The target is large ribosomal subunit protein bL21 from Bacillota.

Target sequence: MYAVIQTGGKQYKVTNDEVIFIEKLDAEANDTVTFDVVAVGTDNGIKVGTPLVEGAKVTGEVVKNGKGKKIRVCTYKPKKGEKRAKGHRQPYTQVKITSIEA

Starting minibinder sequence: SELMEVLRIKEQFQGVIEKLKEMAREGGTKEAMKLLEMYYTAFLILKEDMVKKAREKGELEEVEKELMELRNEFMEAMKEIKEMERERANQ

The two are predicted to dock like this:
Amino acid sequence: MYAVIQTGGKQYKVTNDEVIFIEKLDAEANDTVTFDVVAVGTDNGIKVGTPLVEGAKVTGEVVKNGKGKKIRVCTYKPKKGEKRAKGHRQPYTQVKITSIEA
Amino acid sequence: SELMEVLRIKEQFQGVIEKLKEMAREGGTKEAMKLLEMYYTAFLILKEDMVKKAREKGELEEVEKELMELRNEFMEAMKEIKEMERERANQ
């Protein structure tokens, strides 16, 4: 069984006990979070939401917040990048999926 | 059969597409496009599962035909809504 959730303007395919890295939430480690469910895939078939799947609930526990690996920003204006000497790291929230109810 | 399940899912997505096209006709083109793109992404995720099951059951050709038709319906709806948005921006 899996679900397609939406959070932070993005969709993620998730399964029970999976650890995922999502757009940063305003949440702290050990917080319980719930996600909107766009679709659920089961052995008995797929349910698609209109817009969300009624009666479906995906719950996760925040493991931590963090930032991804530094990436190099390539621009046609190197003066701007050179003066700052900063890498960009994408903020994220690491979440363990604790239940999928459909 | 997997084909029967795919046809049921196709009908659900077609209903969503029609509702979003109506939302766009009523003036909500940006919102409709955002939602349509969301449903298209969900369709691509679900398509991977449907194709896998269809292959396992020997129904791949029939299922892929239905999924391609649905993909084309998404593309046509996006094109239609983009045209509505362009026309309004020119007024």

All structures and binding effects described here are computed, not measured.

Problem: The binder's Ile45, in helix 2, rests against target Val4 and Lys13. What does I45D do?

Solution: It is predicted to diminish binding, so the starting design remains the parent sequence, on which the next round builds. The variant cannot be placed reliably on the target. Aspartate probably loses the nonpolar contact with Val4, and the nearby lysine's opposite charge does not appear to compensate.

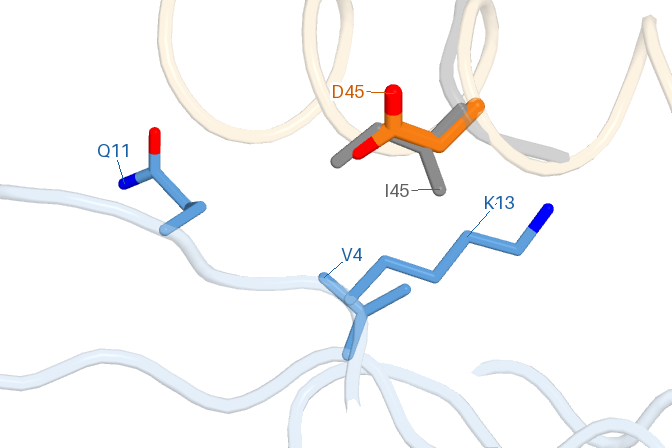
I45D, with the old side chain in gray, the new one in orange, and target Val4, Gln11 and Lys13 in blue. Only one of the repeated predictions is pictured each time, with dashes for its possible hydrogen bonds; the discussion ignores those that don't recur across predictions.

Problem: In helix 1, binder Glu5 hydrogen-bonds to the backbone of target Ile46. How does E5Y fare?

Solution: The calculation disfavors it, and Glu5 stays. No dependable arrangement of the complex emerges. A bulky aromatic ring may be unable to reproduce the flexible glutamate's approach to the target backbone.

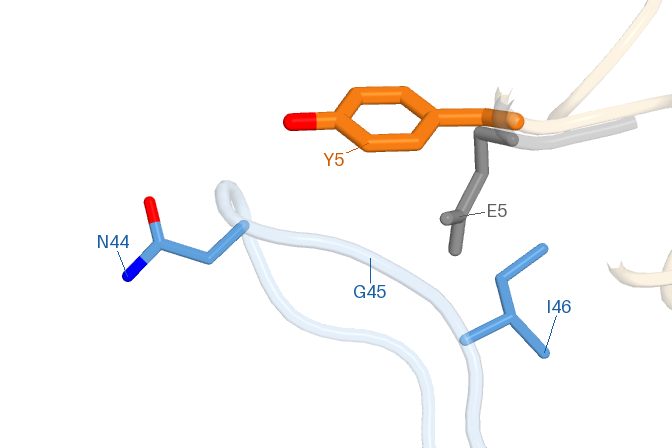
E5Y beside target Asn44, Gly45 and Ile46.

Problem: E5V replaces that same glutamate, while L46K replaces a helix 2 leucine touching target Tyr2, Ala39 and Ile46. What is their joint effect?

Solution: The pair is a predicted loss and is dropped. The binder's placement becomes uncertain. Valine's side chain cannot hydrogen-bond, and lysine brings charge to a nonpolar patch, so either mutation could be responsible.

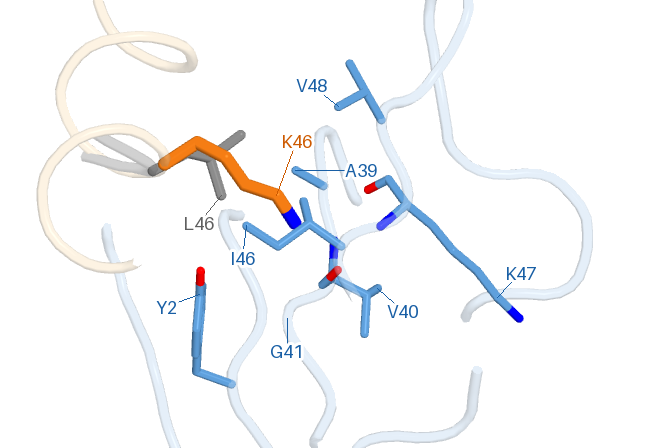
L46K, superimposed on the parent's pose, with nearby target residues including Tyr2, Ala39, Ile46 and Val48.

Problem: On helix 1, Ile9 contacts target Ile46 and Phe13 contacts target Val48. What follows from I9V with F13Y?

Solution: The modelled interface improves, and both mutations enter the parent sequence. Val9 and Tyr13 keep the partners their predecessors had. One side chain gets smaller and the other gains a hydroxyl, but the contacts do not explain the gain.

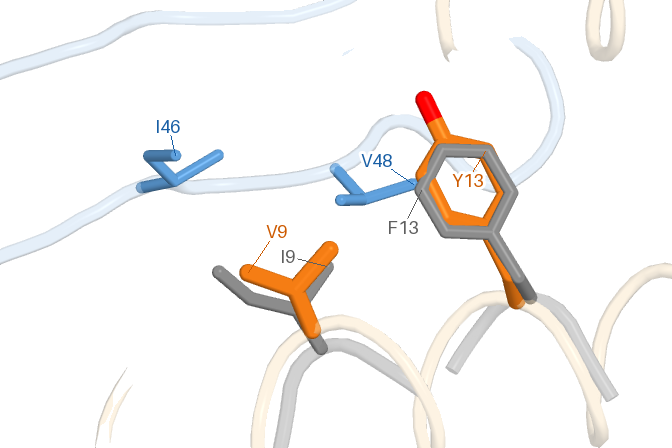
I9V and F13Y with target Ile46 and Val48.

Problem: Binder Ala42, in helix 2, only grazes target Val4 and Val38, while binder Leu46 sits against target Tyr2, Ala39 and Ile46. What happens with A42F and L46M together?

Solution: This variant is far less likely to bind, by the model, and is set aside. It has no trustworthy docked position. A rigid phenyl ring may crowd the space alanine occupied, though the methionine could share the blame.

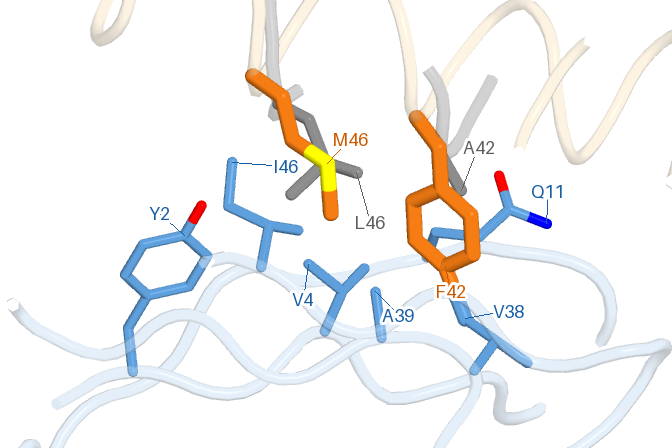
A42F and L46M among target Tyr2, Val4, Gln11, Val38, Ala39 and Ile46.

Problem: Neither Lys30 in binder helix 2 nor Met68 in helix 3 touches the target consistently. How do K30E and M68E compare with the parent?

Solution: Predicted binding is about the same, and neither is kept. The glutamates also make no lasting contact, which probably explains why the added negative charge matters little.

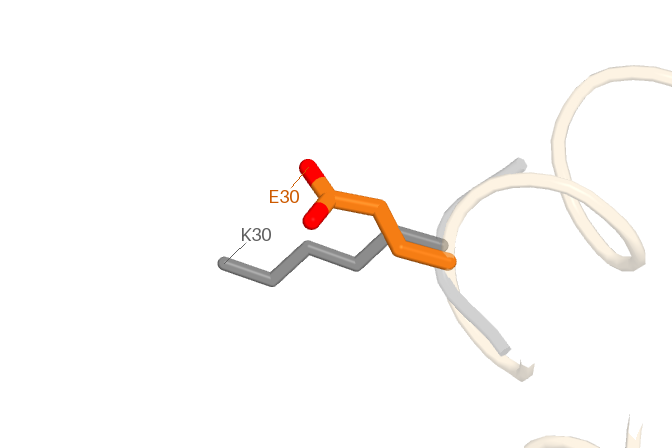
K30E, with no target residue near enough to draw.

Problem: Leu35, in helix 2, likewise has no regular partner on the target. What comes of L35N?

Solution: The calculation has no real preference, so Leu35 remains. Asparagine does not engage the target either, suggesting that polarity here has little bearing on the interface.

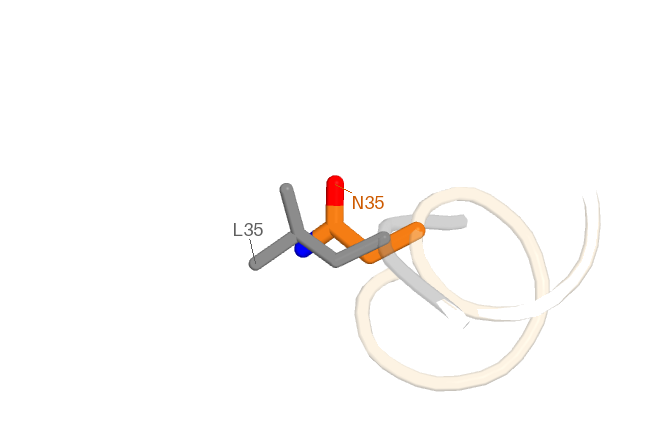
L35N, with no target residue within drawing range.

Problem: Binder Val9 touches target Ile46, and Gln12 in the same helix lies against target Val48 and hydrogen-bonds to its backbone. What do V9I and Q12I bring?

Solution: They bring a large predicted gain, and both are carried forward. The restored Ile9 reaches target Ile46 and Val48, whereas Ile12 only brushes Val48 and Thr50. Elsewhere, binder Tyr39 trades its hydrogen bond to the target's Pro51 backbone for packing against Thr50, and binder Lys53 gains a bond to the backbone of target Thr42. A more hydrophobic helix 1 may let the binder settle differently, but this round alone cannot separate the mutations.

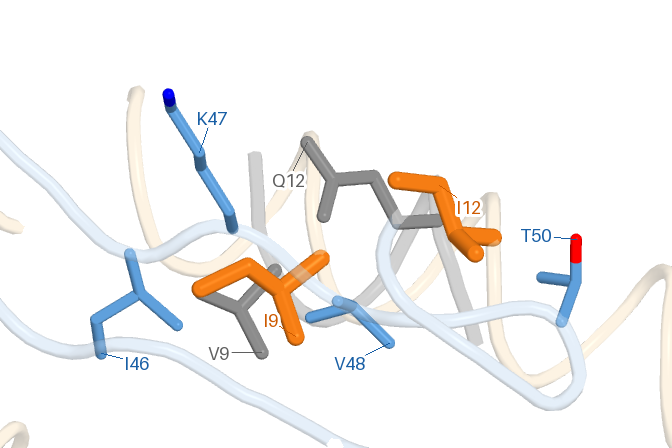
V9I and Q12I alongside target Ile46, Lys47, Val48 and Thr50.

Problem: Binder Ile9 now meets target Ile46 and Val48. What does I9V do by itself?

Solution: The modelled interface holds about level, and the parent keeps Ile9. Valine reaches the same partners, so the extra carbon seems dispensable. This points to Q12I as the source of the previous gain. It also hints that F13Y drove the earlier one, although the surrounding sequence differed then.

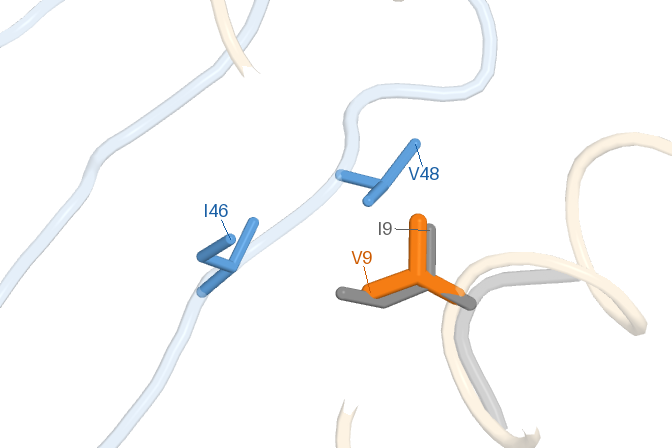
I9V next to target Ile46 and Val48.

Problem: In the current parent, Ala42 makes only glancing contact with target Val38. How does the model respond to A42S?

Solution: The mutation is predicted to boost binding and joins the parent sequence. Ser42 hydrogen-bonds to target Gln11 through both its side chain and its backbone, and the backbone of binder Met38 now bonds to Gln11 too. A small hydroxyl group seems to suit the glutamine's amide while demanding little extra room.

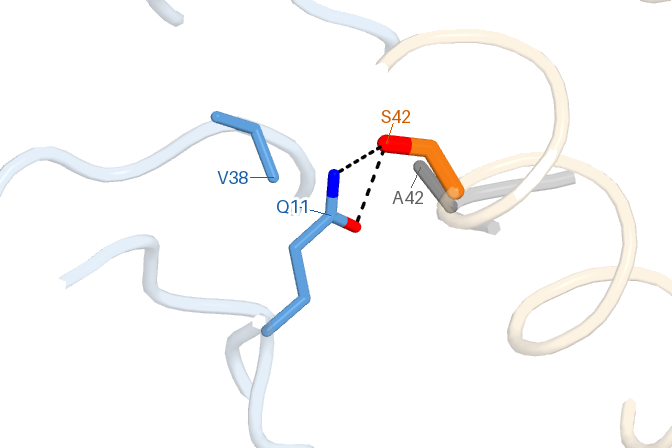
A42S with target Gln11 and Val38.

Problem: Binder Glu5 touches target Gly45 and bonds to the Ile46 backbone, while binder Ile45 contacts target Val4, Gln11 and Lys13. What is the effect of E5D plus I45K?

Solution: The calculation strongly disfavors the pair, which is discarded. The model finds no reliable way to seat this variant. Aspartate may be too short to reach the backbone, and the new lysine may be repelled by target Lys13. Their separate contributions are unknown.

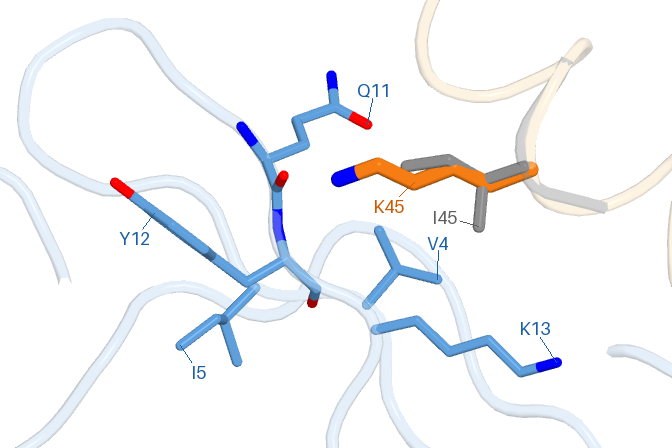
I45K, overlaid on the parent's pose, near target Val4, Ile5, Gln11, Tyr12 and Lys13.

Problem: Binder Leu46 still lies against target Tyr2, Ala39 and Ile46. How does L46M fare alone?

Solution: The modelled interface deteriorates, so leucine is retained. Methionine touches target Ala39, Ile46 and Val48 but leaves Tyr2, and binder Ile12 loses its light contact with Val48. Both side chains are hydrophobic, so leucine's branched shape is probably what fits better.

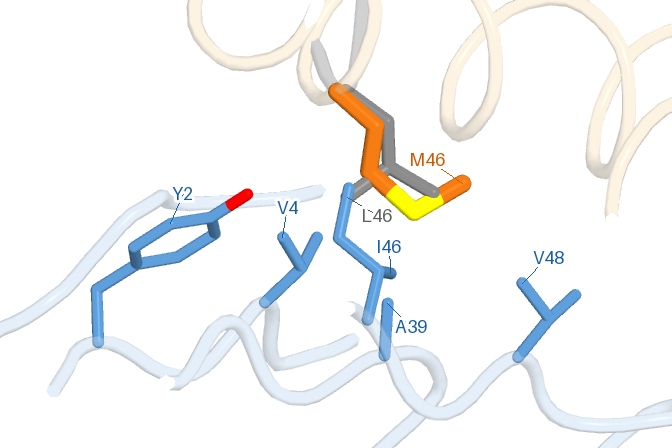
L46M amid target Tyr2, Val4, Ala39, Ile46 and Val48.

Problem: Met38, in helix 2, leans on target Gln6 and Pro51, and its backbone bonds to Gln11. What does M38S change?

Solution: By the model, the variant is about as likely to bind as the parent, which keeps Met38. Serine preserves the backbone bond and replaces the packing with side-chain hydrogen bonds to target Gln6 and Gln11, while binder Ser42 loses its side-chain bond to Gln11. These gains and losses plausibly cancel.

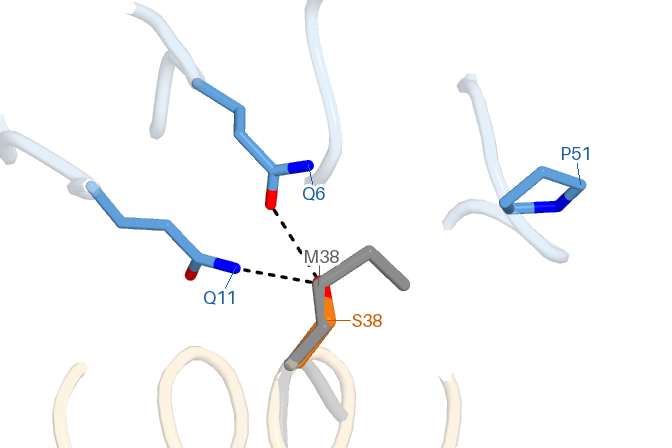
M38S beside target Gln6, Gln11 and Pro51.

Problem: Binder Ile45 covers target Val4, Gln11 and Lys13, and its neighbor Leu46 covers target Tyr2, Ala39 and Ile46. What results from I45A with L46M?

Solution: A large predicted loss results, and the parent stands. Ala45 still touches Val4 and bonds to Lys13 through its backbone, but no longer packs against Gln11 or Lys13. Met46 keeps leucine's partners and adds target Val48, which binder Ile12 releases. Since L46M alone costs less, shrinking Ile45 probably adds to the damage.

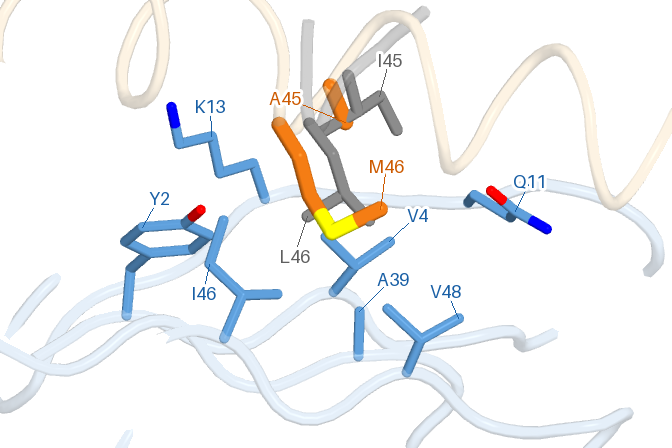
I45A and L46M with target Tyr2, Val4, Gln11, Lys13, Ala39, Ile46 and Val48.

Problem: S42Q replaces the serine bonded to target Gln11, and L46V shortens the leucine facing target Tyr2, Ala39 and Ile46. Where does this pair land?

Solution: There is no clear predicted gain or loss, and neither mutation is adopted. Gln42 keeps the backbone bond to Gln11, touches target Val38 and hydrogen-bonds to the backbones of Val38 and Gly49. Val46 contacts only target Ile46, which binder Asp49 now also touches. Binder Ile12 and Met38 part from target Val48 and Gln6, respectively. Glutamine's reach may offset the reduced packing, though neither mutation is tested alone.

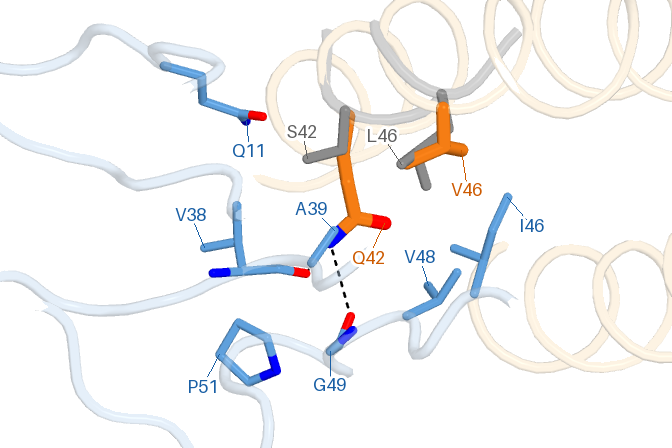
S42Q and L46V among target Gln11, Val38, Ala39, Ile46, Val48, Gly49 and Pro51.

Problem: Binder Ile9 contacts target Ile46 and Val48, and binder Tyr13 also rests on Val48. What do I9V and Y13H do together?

Solution: They are predicted to diminish binding and are not retained. Val9 touches only Ile46, while His13 still meets Val48. In helix 2, the Met38 and Ser42 backbones lose their bonds to target Gln11, and Tyr39 leaves target Thr50. Because I9V alone is neutral, the smaller, more polar histidine is the likelier cause, perhaps by shifting how the binder sits.

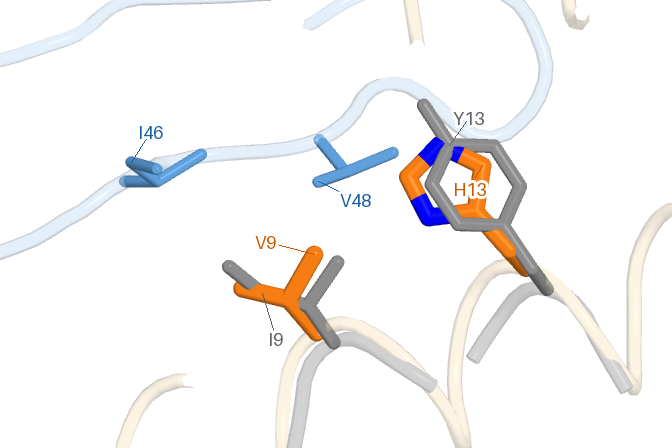
I9V and Y13H near target Ile46 and Val48.

Problem: Asp49, in helix 2, both packs against and hydrogen-bonds to target Tyr2. How does D49G compare?

Solution: The variant is less likely to bind, by the model, so Asp49 stays. Glycine has no side chain and makes no persistent target contact. Losing the hold on Tyr2 is the likely cost, and glycine may also loosen the helix.

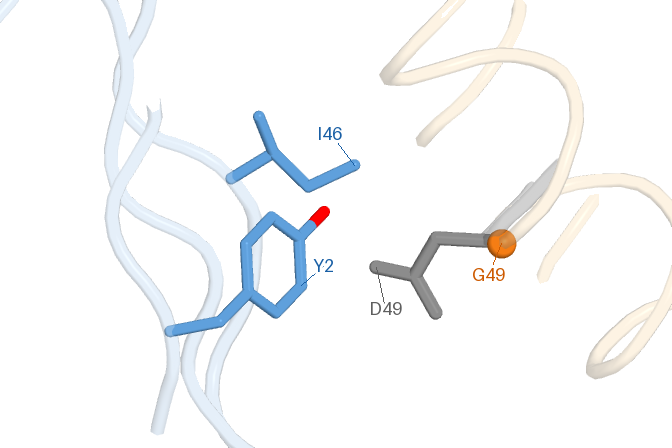
D49G with target Tyr2 and Ile46.

Problem: L46I reshapes the leucine that meets target Tyr2, Ala39 and Ile46, while D49L replaces the aspartate bonded to Tyr2. What is the outcome?

Solution: The modelled interface deteriorates sharply, and the parent is unchanged. The new isoleucine touches only Ala39. Leu49 lies against target Tyr2 and Lys13 but cannot supply the hydrogen bond. Binder Ile45 also loses contact with Lys13, and binder Lys53 loses its bond to target Thr42. Both altered branching and the missing polar group may contribute.

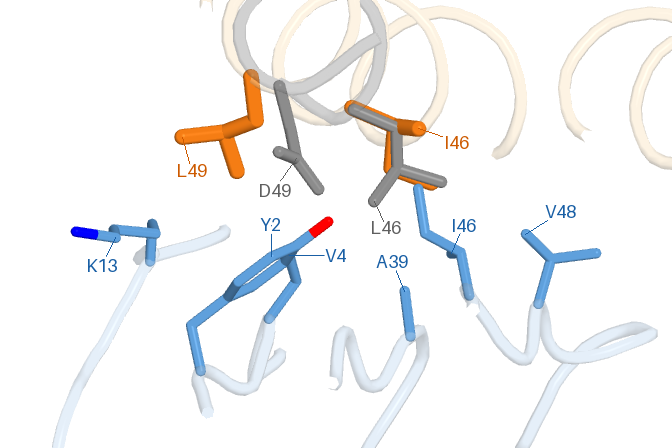
L46I and D49L beside target Tyr2, Val4, Lys13, Ala39, Ile46 and Val48.

The best design overall is the parent sequence established by A42S. It differs from the start by Q12I, F13Y and A42S, has a confidently modelled interface, and is strongly favored over the start by the calculation.

Final sequence: SELMEVLRIKEIYQGVIEKLKEMAREGGTKEAMKLLEMYYTSFLILKEDMVKKAREKGELEEVEKELMELRNEFMEAMKEIKEMERERANQ

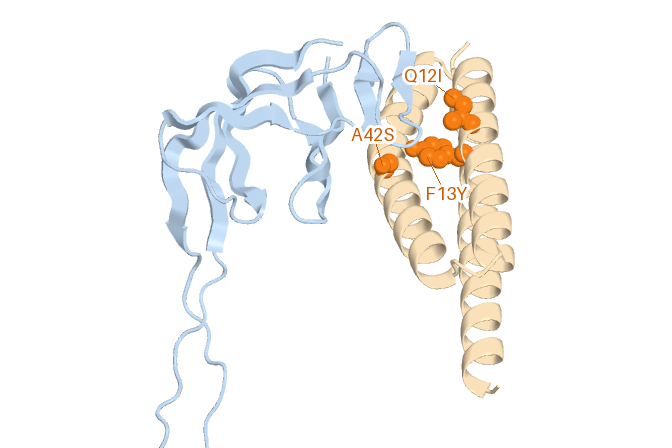
The whole final complex, with the target in pale blue, the binder in pale orange, and the Q12I, F13Y and A42S side chains as orange spheres.

The predictions favor a binder that covers the target's nonpolar strand residues and surrounds that packing with hydrogen bonds. On helix 1, facing target Ile46 and Val48, this means isoleucine or valine at position 9, isoleucine rather than glutamine at 12, and probably tyrosine at 13. Glu5 and Arg8 bond to the target's Ile46 backbone. Every variant replacing Glu5 fares worse, although only E5Y tests it alone.

On helix 2, the model prefers a substantial hydrophobic side chain at 45, with isoleucine spanning target Val4, Gln11 and Lys13, and leucine at 46 against target Tyr2, Ala39 and Ile46. Polar partners are favored at 42, where serine meets target Gln11, and at 49, where aspartate meets target Tyr2. Position 38 accepts methionine or serine, and Gln42 with Val46 is tolerated as a pair. Binder Arg8, Val16, Tyr39, Thr41, Met50 and Lys53 make contacts but are never varied.

The calculations argue against aspartate at 45, methionine at 46 and glycine at 49. With less certainty, because the mutations come in pairs, they also discourage histidine at 13, phenylalanine at 42, alanine or lysine at 45, lysine or isoleucine at 46, and leucine at 49.